Biochemist: The target is a PadR family transcriptional regulator from Planctomycetota, with this sequence: MVAGPHGPDRCGEAELNAEFFRNWTRQVRRGLLELAILNDIAYRRMYGYEIERKFCRSQGLLLSGGMIYLILRRLRRQGLVKTTLARSPDGPKRKYYQLTPHGEETRAQMNAYWQAIDGQMDAIGKGR

The starting minibinder is: QILEWDNEVDDENEGIVELKSGRIAEVFGYYDEDKKLYVYSFAFDDDDDDGLSVKSVSHEDKDKAFEMVIELANNQ

Predicted structure:
């Protein structure tokens, strides 16, 4: 067995299977999280903590509290998301995230692609 | 050493920090309103494998939380 990032030769079929599954879910979640965030802020602008709270409290999509801000920074650098500063009458000044026109167009493409993949994956699983 | 820093709002700030090793870290901070703690996270700019290798610390004192995340990043 080749030494991995966790040390020399660990061997056990259950351990290898768990490692593979963890790596796979990390790779899949990256694209899912980007799309999920774009979909969520498409309905109304949201400030960072609202987004983090929603996805860090949900099962399935997030395991780390900091991933949301990294993804938001990336989406902003790609021109898909923009920020504005706003203060509620009784609240603190907050940084709100919302889609740019390019972001909305890209989101639509991503949703269409995901729906196509979802349908094809179901067909494959049923022998079609 | 802080290379860029955005602190336009108290409860959400971010920036780029050069660590003792010379590596560059993206640093993110927010206030967890439910737990009443400041949370700081970092990711290295040269980690492009899965893009989600983020480590975090929290503390009730904002400046202490920042000190802790920088110390954690420097110890990687």
């Amino acid at each position: 067995m080749v030494a991995g990032p966790h040390g020399p030769d660990r061997c056990g079929e259950a351990e290898l299977n768990a490692e593979f599954f963890r790596n796979w879910t990390r790779q899949v979640r990256r694209g899912l999280l980007e799309l999920a965030i774009l979909n969520d802020i498409a309905y109304r602008r949201m400030y960072g903590y609202e987004i983090e709270r929603k996805f860090c409290r949900s099962q399935g999509l997030l395991l780390s509290g900091g991933m949301i801000y990294l993804i938001l920074r990336r989406l902003r650098r790609q021109g898909l998301v923009k920020t504005t500063l706003a203060r509620s009458p009784d609240g603190p000044k907050r940084k709100y995230y919302q889609l740019t026109p390019h972001g909305e167009e890209t989101r639509a493409q991503m949703n269409a692609y995901w729906q196509a993949i979802d349908g094809q994956m179901d067909a494959i699983g049923k022998g079609r | 050493q802080i290379l860029e820093w955005d602190n336009e709002v108290d409860d959400e700030n971010e920036g780029i920090v050069e660590l003792k090793s010379g590596r560059i870290a993206e640093v993110f901070g927010y206030y967890d309103e439910d737990k009443k703690l400041y949370v700081y996270s970092f990711a290295f700019d040269d980690d492009d494998d899965d893009g989600l290798s983020v480590k975090s610390v929290s503390h009730e004192d904002k400046d202490k939380a920042f000190e802790m995340v920088i110390e954690l990043a420097n110890n990687q």

Structural biologist: All structures and binding effects here are computed, not measured.

Biochemist: The first variant changes the binder by N13V and D34E. N13 has no stable contact, while D34 hydrogen-bonds to target Y49 and forms a salt bridge with target R57. What does this do to binding?

Structural biologist: It enhances predicted binding and becomes the parent sequence. V13 stays off the target. E34 keeps the R57 bridge and the backbone bond to Y49 but loses the other Y49 bond. These contacts don't explain the gain.

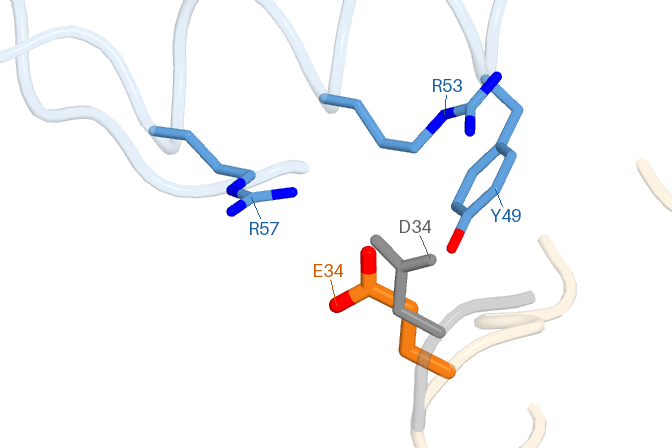
D34E near target Y49, R53 and R57, with the old side chain gray, the new one orange and target residues blue. In every panel, a dashed line is a polar contact in that particular model; the discussion ignores those that don't recur across predictions.

Biochemist: Next come E14Q, E26Q, Y31F and D50Y. E14 bridges target R73 and R76, E26 bridges R73 and R74, Y31 grazes Y49, and D50 makes a backbone bond to R30. What's the binding outcome?

Structural biologist: A predicted reduction. Both glutamines only hydrogen-bond to R73, F31 still grazes Y49, and Y50 rests against target R30, E34 and R74. Losing negative charge beside an arginine-rich helix is a plausible cause.

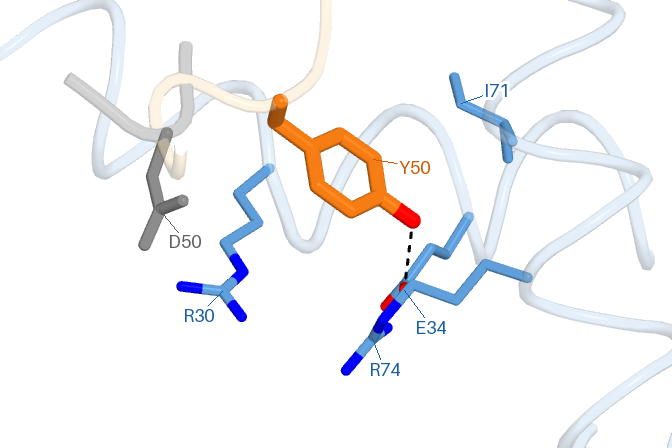
D50Y near target R30, E34 and R74, with the old binder laid onto the new pose.

Biochemist: Take E12I, E14W, D45Y and D50E. E12 lies against target Y69, K95 and Y97, hydrogen-bonding to Y97. E14 and D50 hold their arginines, and D45 has no lasting contact. Is this an upgrade?

Structural biologist: No, it's a large predicted downgrade, with no reliable docking to inspect. Isoleucine cannot make the side-chain bond to Y97 and tryptophan cannot form salt bridges, so either may contribute.

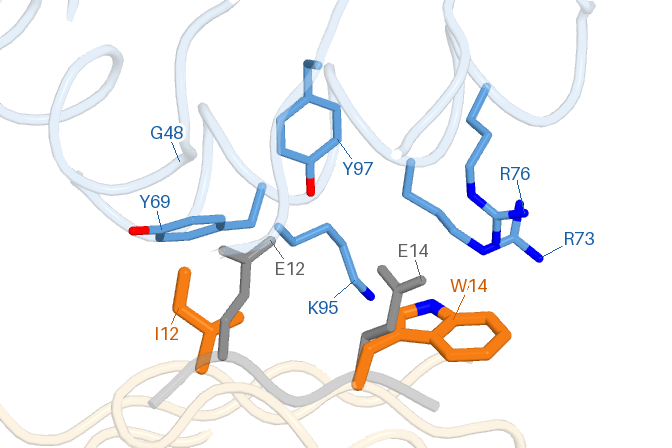
E12I and E14W near target Y69, R73, R76, K95 and Y97.

Biochemist: Predict complex formation with E4V, E14Y, E33Y and F44A. E4 and E14 both bridge target R73, E33 holds Y49 and bridges R94, and F44 skims R74.

Structural biologist: It is predicted to be strongly disfavoured, and the binder shifts position. V4 and A44 make no stable contact, Y14 leans on R73, and Y33 lies against Y49 and R94. Binder E26 also loses its R73 bridge. Aromatic contact apparently doesn't repay the lost charge pairing.

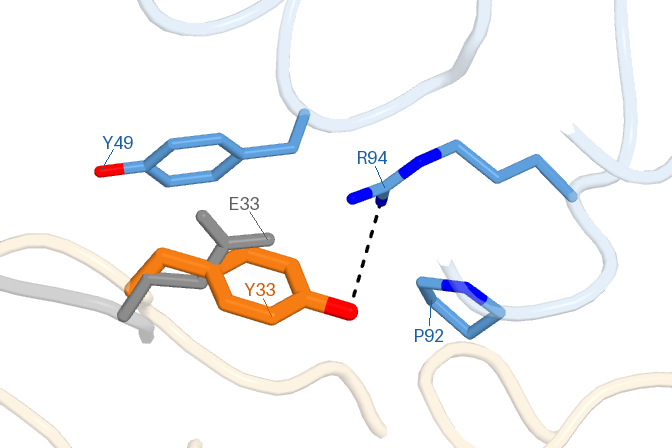
E33Y beside target Y49, P92 and R94.

Biochemist: How would you classify D6N, A25V, F28A and E60K? D6 bridges target K95, F28 covers Y69, L70 and R73, and the other two are off the interface.

Structural biologist: Neutral for predicted affinity, so the parent sequence stays. N6 hydrogen-bonds to K95, A28 touches just L70, and V25 and K60 remain uninvolved. The large ring at 28 seems dispensable.

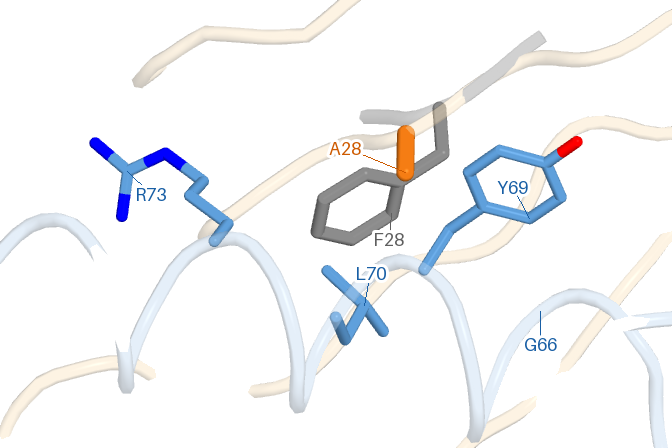
F28A facing target G66, Y69, L70 and R73.

Biochemist: What do D6F and E14L do? The old residues bridge target K95 and the R73/R76 pair, respectively.

Structural biologist: They severely impair predicted binding, leaving no trustworthy arrangement. Both put hydrophobic groups where positive charges had partners, a likely cost, though their shares can't be separated.

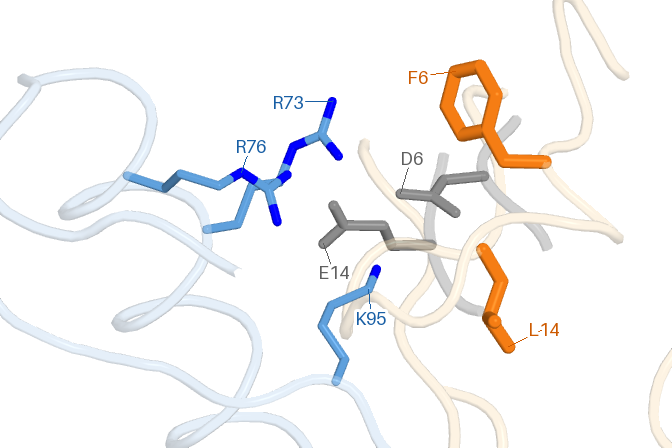
E14L and D6F near target R73, R76 and K95, with the variant laid onto the earlier pose.

Biochemist: What's the outcome of D6S, E8G, F28W and S41V? D6 pairs with target K95, E8 rests on L85, F28 covers the Y69/L70 patch, and S41 brushes G66.

Structural biologist: A large predicted reduction, with the binder's placement uncertain. Tryptophan may crowd the helix, and glycine may loosen the binder's loop, but neither is tested alone.

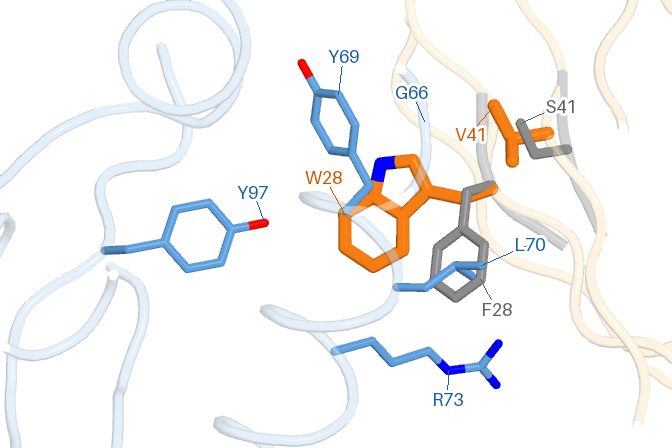
F28W and S41V near target G66, Y69, L70 and R73.

Biochemist: Are Y30I and Y31Q an upgrade? Y30 sits among target Y49, E52, G65 and Y69 and hydrogen-bonds to E52. Y31 only grazes Y49.

Structural biologist: No, a predicted downgrade. I30 reaches only Y69, Q31 remains marginal, and binder E33 loses its backbone bond to Y49. Tyrosine probably suits this site because its ring fills the space while its hydroxyl reaches E52.

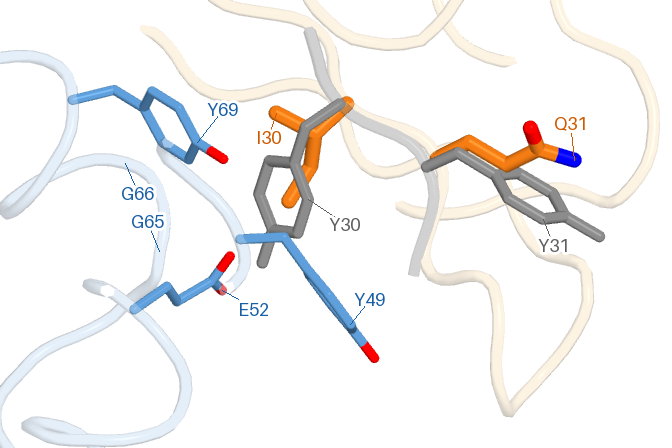
Y30I and Y31Q near target Y49, E52, G65 and Y69.

Biochemist: What do you expect from V9I, D11I, F44W and V54E? V9 lies along target R94 and K95, D11 has no steady partner, F44 skims R74, and V54 meets G66 and M67.

Structural biologist: Complex formation is predicted to be heavily disfavoured, and no convincing complex emerges. A charge against the nonpolar surface at M67 is one suspect, and the added bulk is another.

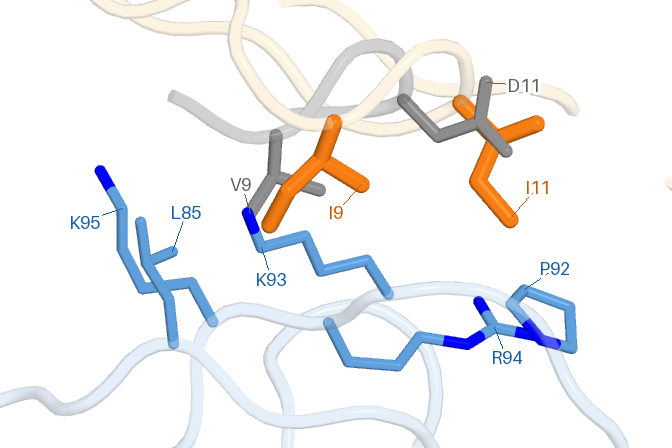
V9I and D11I near target L85, K93, R94 and K95.

Biochemist: Classify D6E with E34R. Binder D6 bridges target K95, and binder E34 bridges R57 and makes a backbone bond to Y49.

Structural biologist: Detrimental to predicted affinity. E6 bridges both K95 and R76, while R34 keeps only the backbone bond. Placing a positive charge near R57 likely outweighs the added pairing.

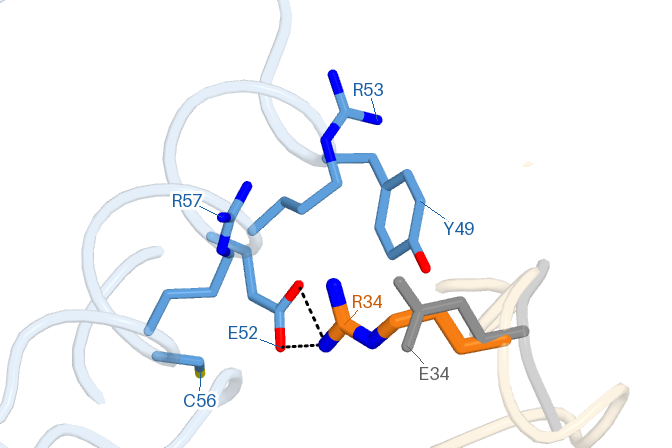
E34R near target Y49, E52, R53 and R57.

Biochemist: Explain the effect of E8D, E14R, E26Q and F28K. E8 touches target L85, E14 and E26 bridge the arginines around R73, and F28 covers Y69, L70 and R73.

Structural biologist: Predicted binding is badly impaired, and no dependable pose is found. Acids give way to neutral or positive groups opposite a positive helix, so repulsion is a reasonable inference.

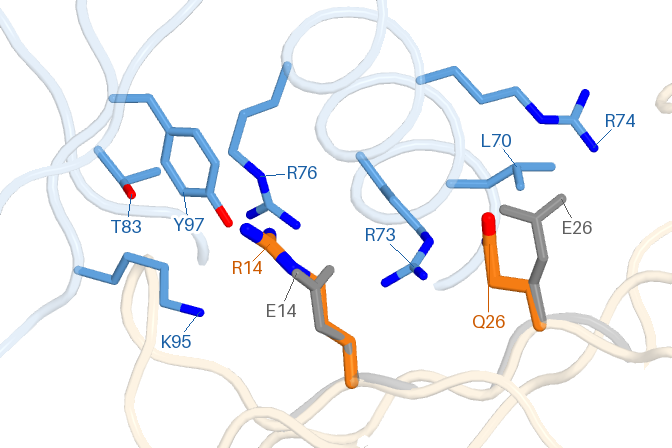
E26Q and E14R near target R73, R74 and R76, with the variant laid onto the earlier pose.

Biochemist: What comes of E8L and E26D? E8 rests on target L85, and E26 bridges R73 and R74.

Structural biologist: A predicted reduction. L8 still meets L85. D26 keeps R73 but loses R74, and binder E4 loses its R73 bridge. Aspartate may have the right charge but too little reach here.

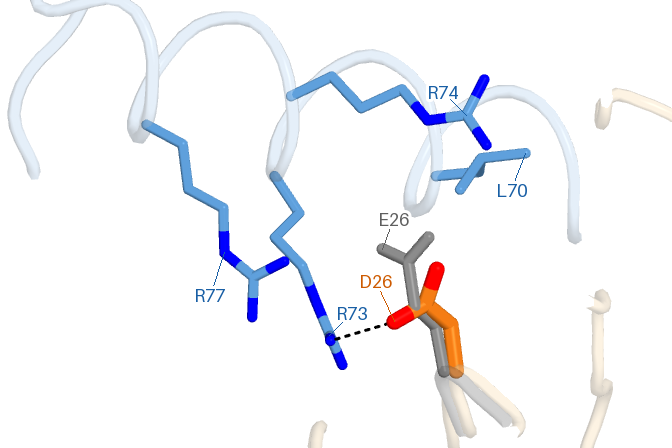
E26D near target L70, R73, R74 and R77.

Biochemist: Do E14D, F28A, D49E and L52M make an upgrade? E14 bridges target R73 and R76, F28 covers Y69, L70 and R73, D49 grazes R26, and L52 contacts R30, M67 and I71.

Structural biologist: Yes, a predicted upgrade, and the new parent sequence. D14 bridges R73 and K95, while binder D6 picks up R76. A28 touches Y69 and L70, E49 has no stable contact, and M52 spreads across R30, L70, I71 and R74. Flexible methionine and the rearranged charge pairs may both help, but no change is isolated.

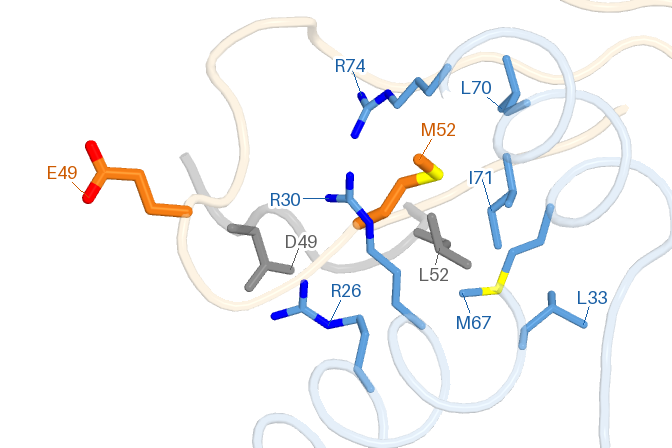
L52M and D49E near target R26, R30, L70, I71 and R74.

Biochemist: Predict the effect of A28K and E34L. A28 sits against target Y69 and L70, and binder E34 now has just its backbone bond to Y49.

Structural biologist: Complex formation is predicted to be strongly disfavoured, without a credible docked structure. Lysine probably fits poorly on a nonpolar patch flanked by arginines, though leucine's removal of an acid could matter too.

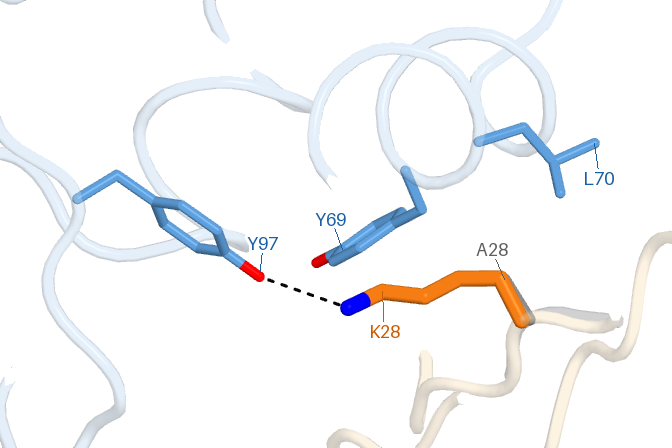
A28K facing target Y69, L70 and Y97.

Biochemist: How do D14E, E33V, D50Q and M52Q classify? D14 bridges target R73 and K95, E33 holds Y49 and R94, D50 hydrogen-bonds to Q27, and M52 covers the patch around I71.

Structural biologist: Detrimental, by prediction. E14 bridges R73 and R76, V33 keeps Y49 but loses R94, Q50 hardly reaches Q27, and Q52 only hydrogen-bonds to R30. The lost nonpolar contact and R94 bridge are plausible causes.

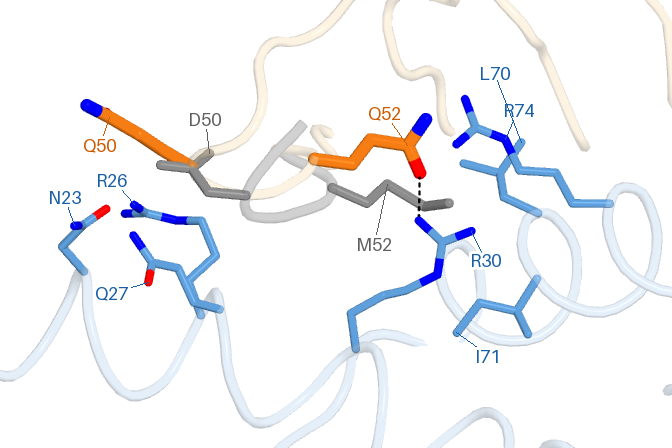
M52Q and D50Q near target Q27, R30, L70, I71 and R74.

Biochemist: What do E12D and A43V do? E12 touches target Y69 and K95 and hydrogen-bonds to Y97. A43 skims L70 and R74.

Structural biologist: They leave predicted binding about unchanged. D12 keeps those partners and adds a salt bridge and backbone bond to K95, and V43 settles against L70. But binder Y30 loses its bond to target E52, so gains and losses may cancel.

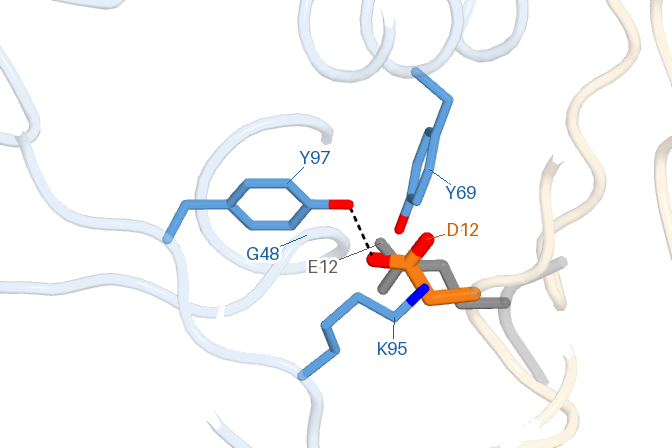
E12D near target G48, Y69, K95 and Y97.

Biochemist: And the outcome of E12D with I16T, D48E and D50N? Besides E12's hold around target Y97, I16 leans on R73, D48 brushes R30, and D50 bonds to Q27.

Structural biologist: No meaningful predicted shift. D12 binds as before, T16 hydrogen-bonds to R73, and E48 and N50 make only glancing contacts. The Q27 bond appears expendable.

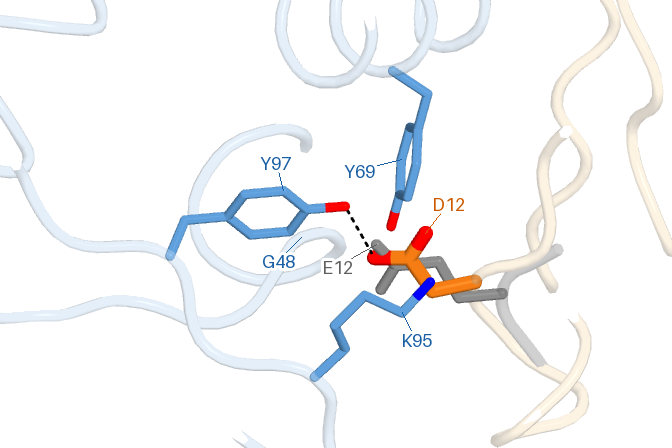
E12D beside target Y69, K95 and Y97.

Biochemist: Is the variant with E8G, G15A, Y30R and A43D an upgrade? E8 touches target L85, G15 grazes R73, Y30 fills the site between Y49 and Y69, and A43 skims L70 and R74.

Structural biologist: No, a steep predicted downgrade, with no well-defined complex. Losing the tyrosine ring fits the earlier Y30I result, although glycine at 8 or a charge beside L70 could also hurt.

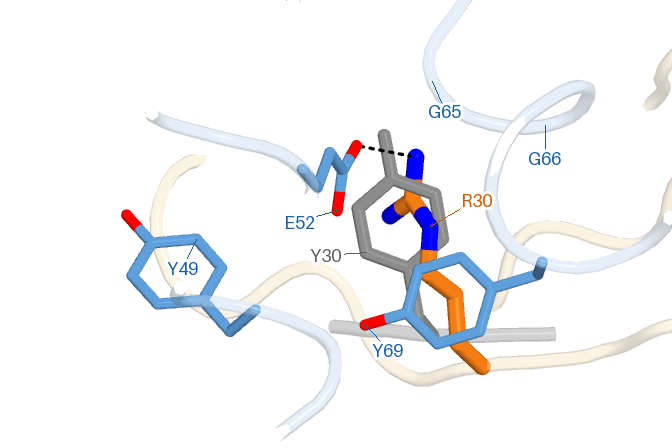
Y30R among target Y49, E52, G65 and Y69.

Biochemist: Predict the outcome of E8V and E12D. E8 rests on target L85, and E12 contacts Y69, K95 and Y97.

Structural biologist: Complex formation is predicted to be essentially unaffected, so the parent sequence stays. V8 still meets L85 and D12 again bridges K95. Position 8 seems not to need its charge.

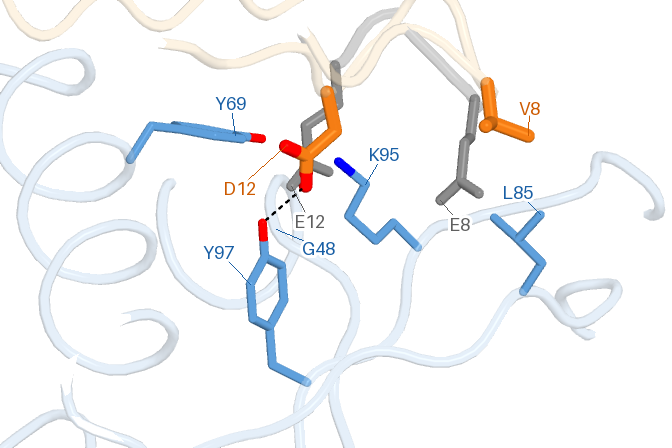
E12D and E8V near target Y69, L85, K95 and Y97.

Biochemist: Which design is best overall?

Structural biologist: The one carrying N13V, E14D, F28A, D34E, D49E and L52M. It is predicted to bind far better than the start, with a confidently modelled interface: QILEWDNEVDDEVDGIVELKSGRIAEVAGYYDEEKKLYVYSFAFDDDDEDGMSVKSVSHEDKDKAFEMVIELANNQ

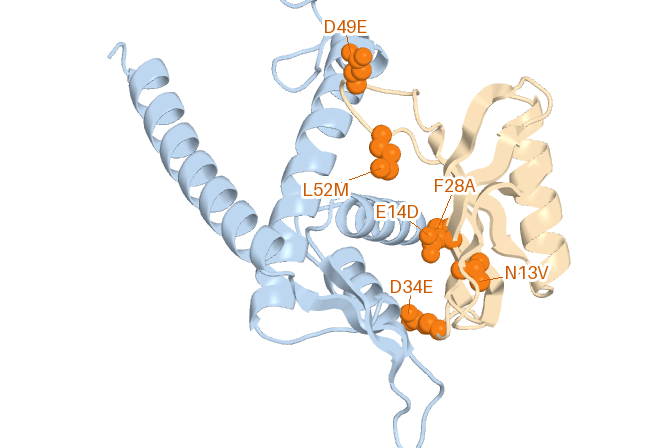
The final complex, with the target pale blue, the binder pale orange and side chains that differ from the start as orange spheres.

Biochemist: What does this target want from a binder?

Structural biologist: The predictions favor an acidic sheet facing the target's R73, R74, R76 and K95, supplied by binder E4, D6, D14 and E26. Every variant without an acid at 14 fares worse, though always alongside other changes. Position 26 seems to need glutamate's reach, while 12 accepts either acid beside target Y97.

They also favor binder Y30 between target Y49 and Y69, followed by an acidic loop in which binder E33 and E34 hold Y49 and E33 bridges R94. Nonpolar side chains suit the surface around target M67, L70 and I71: alanine is enough at binder 28, with methionine at 52 and valine at 54.

Avoid positive charge at binder 14, 28 or 34, hydrophobic replacements for the central acids, loss of the tyrosine at 30, and polar groups at 52 or 54. Most of this is inferred from combined changes, so the overall pattern is firmer than any single substitution.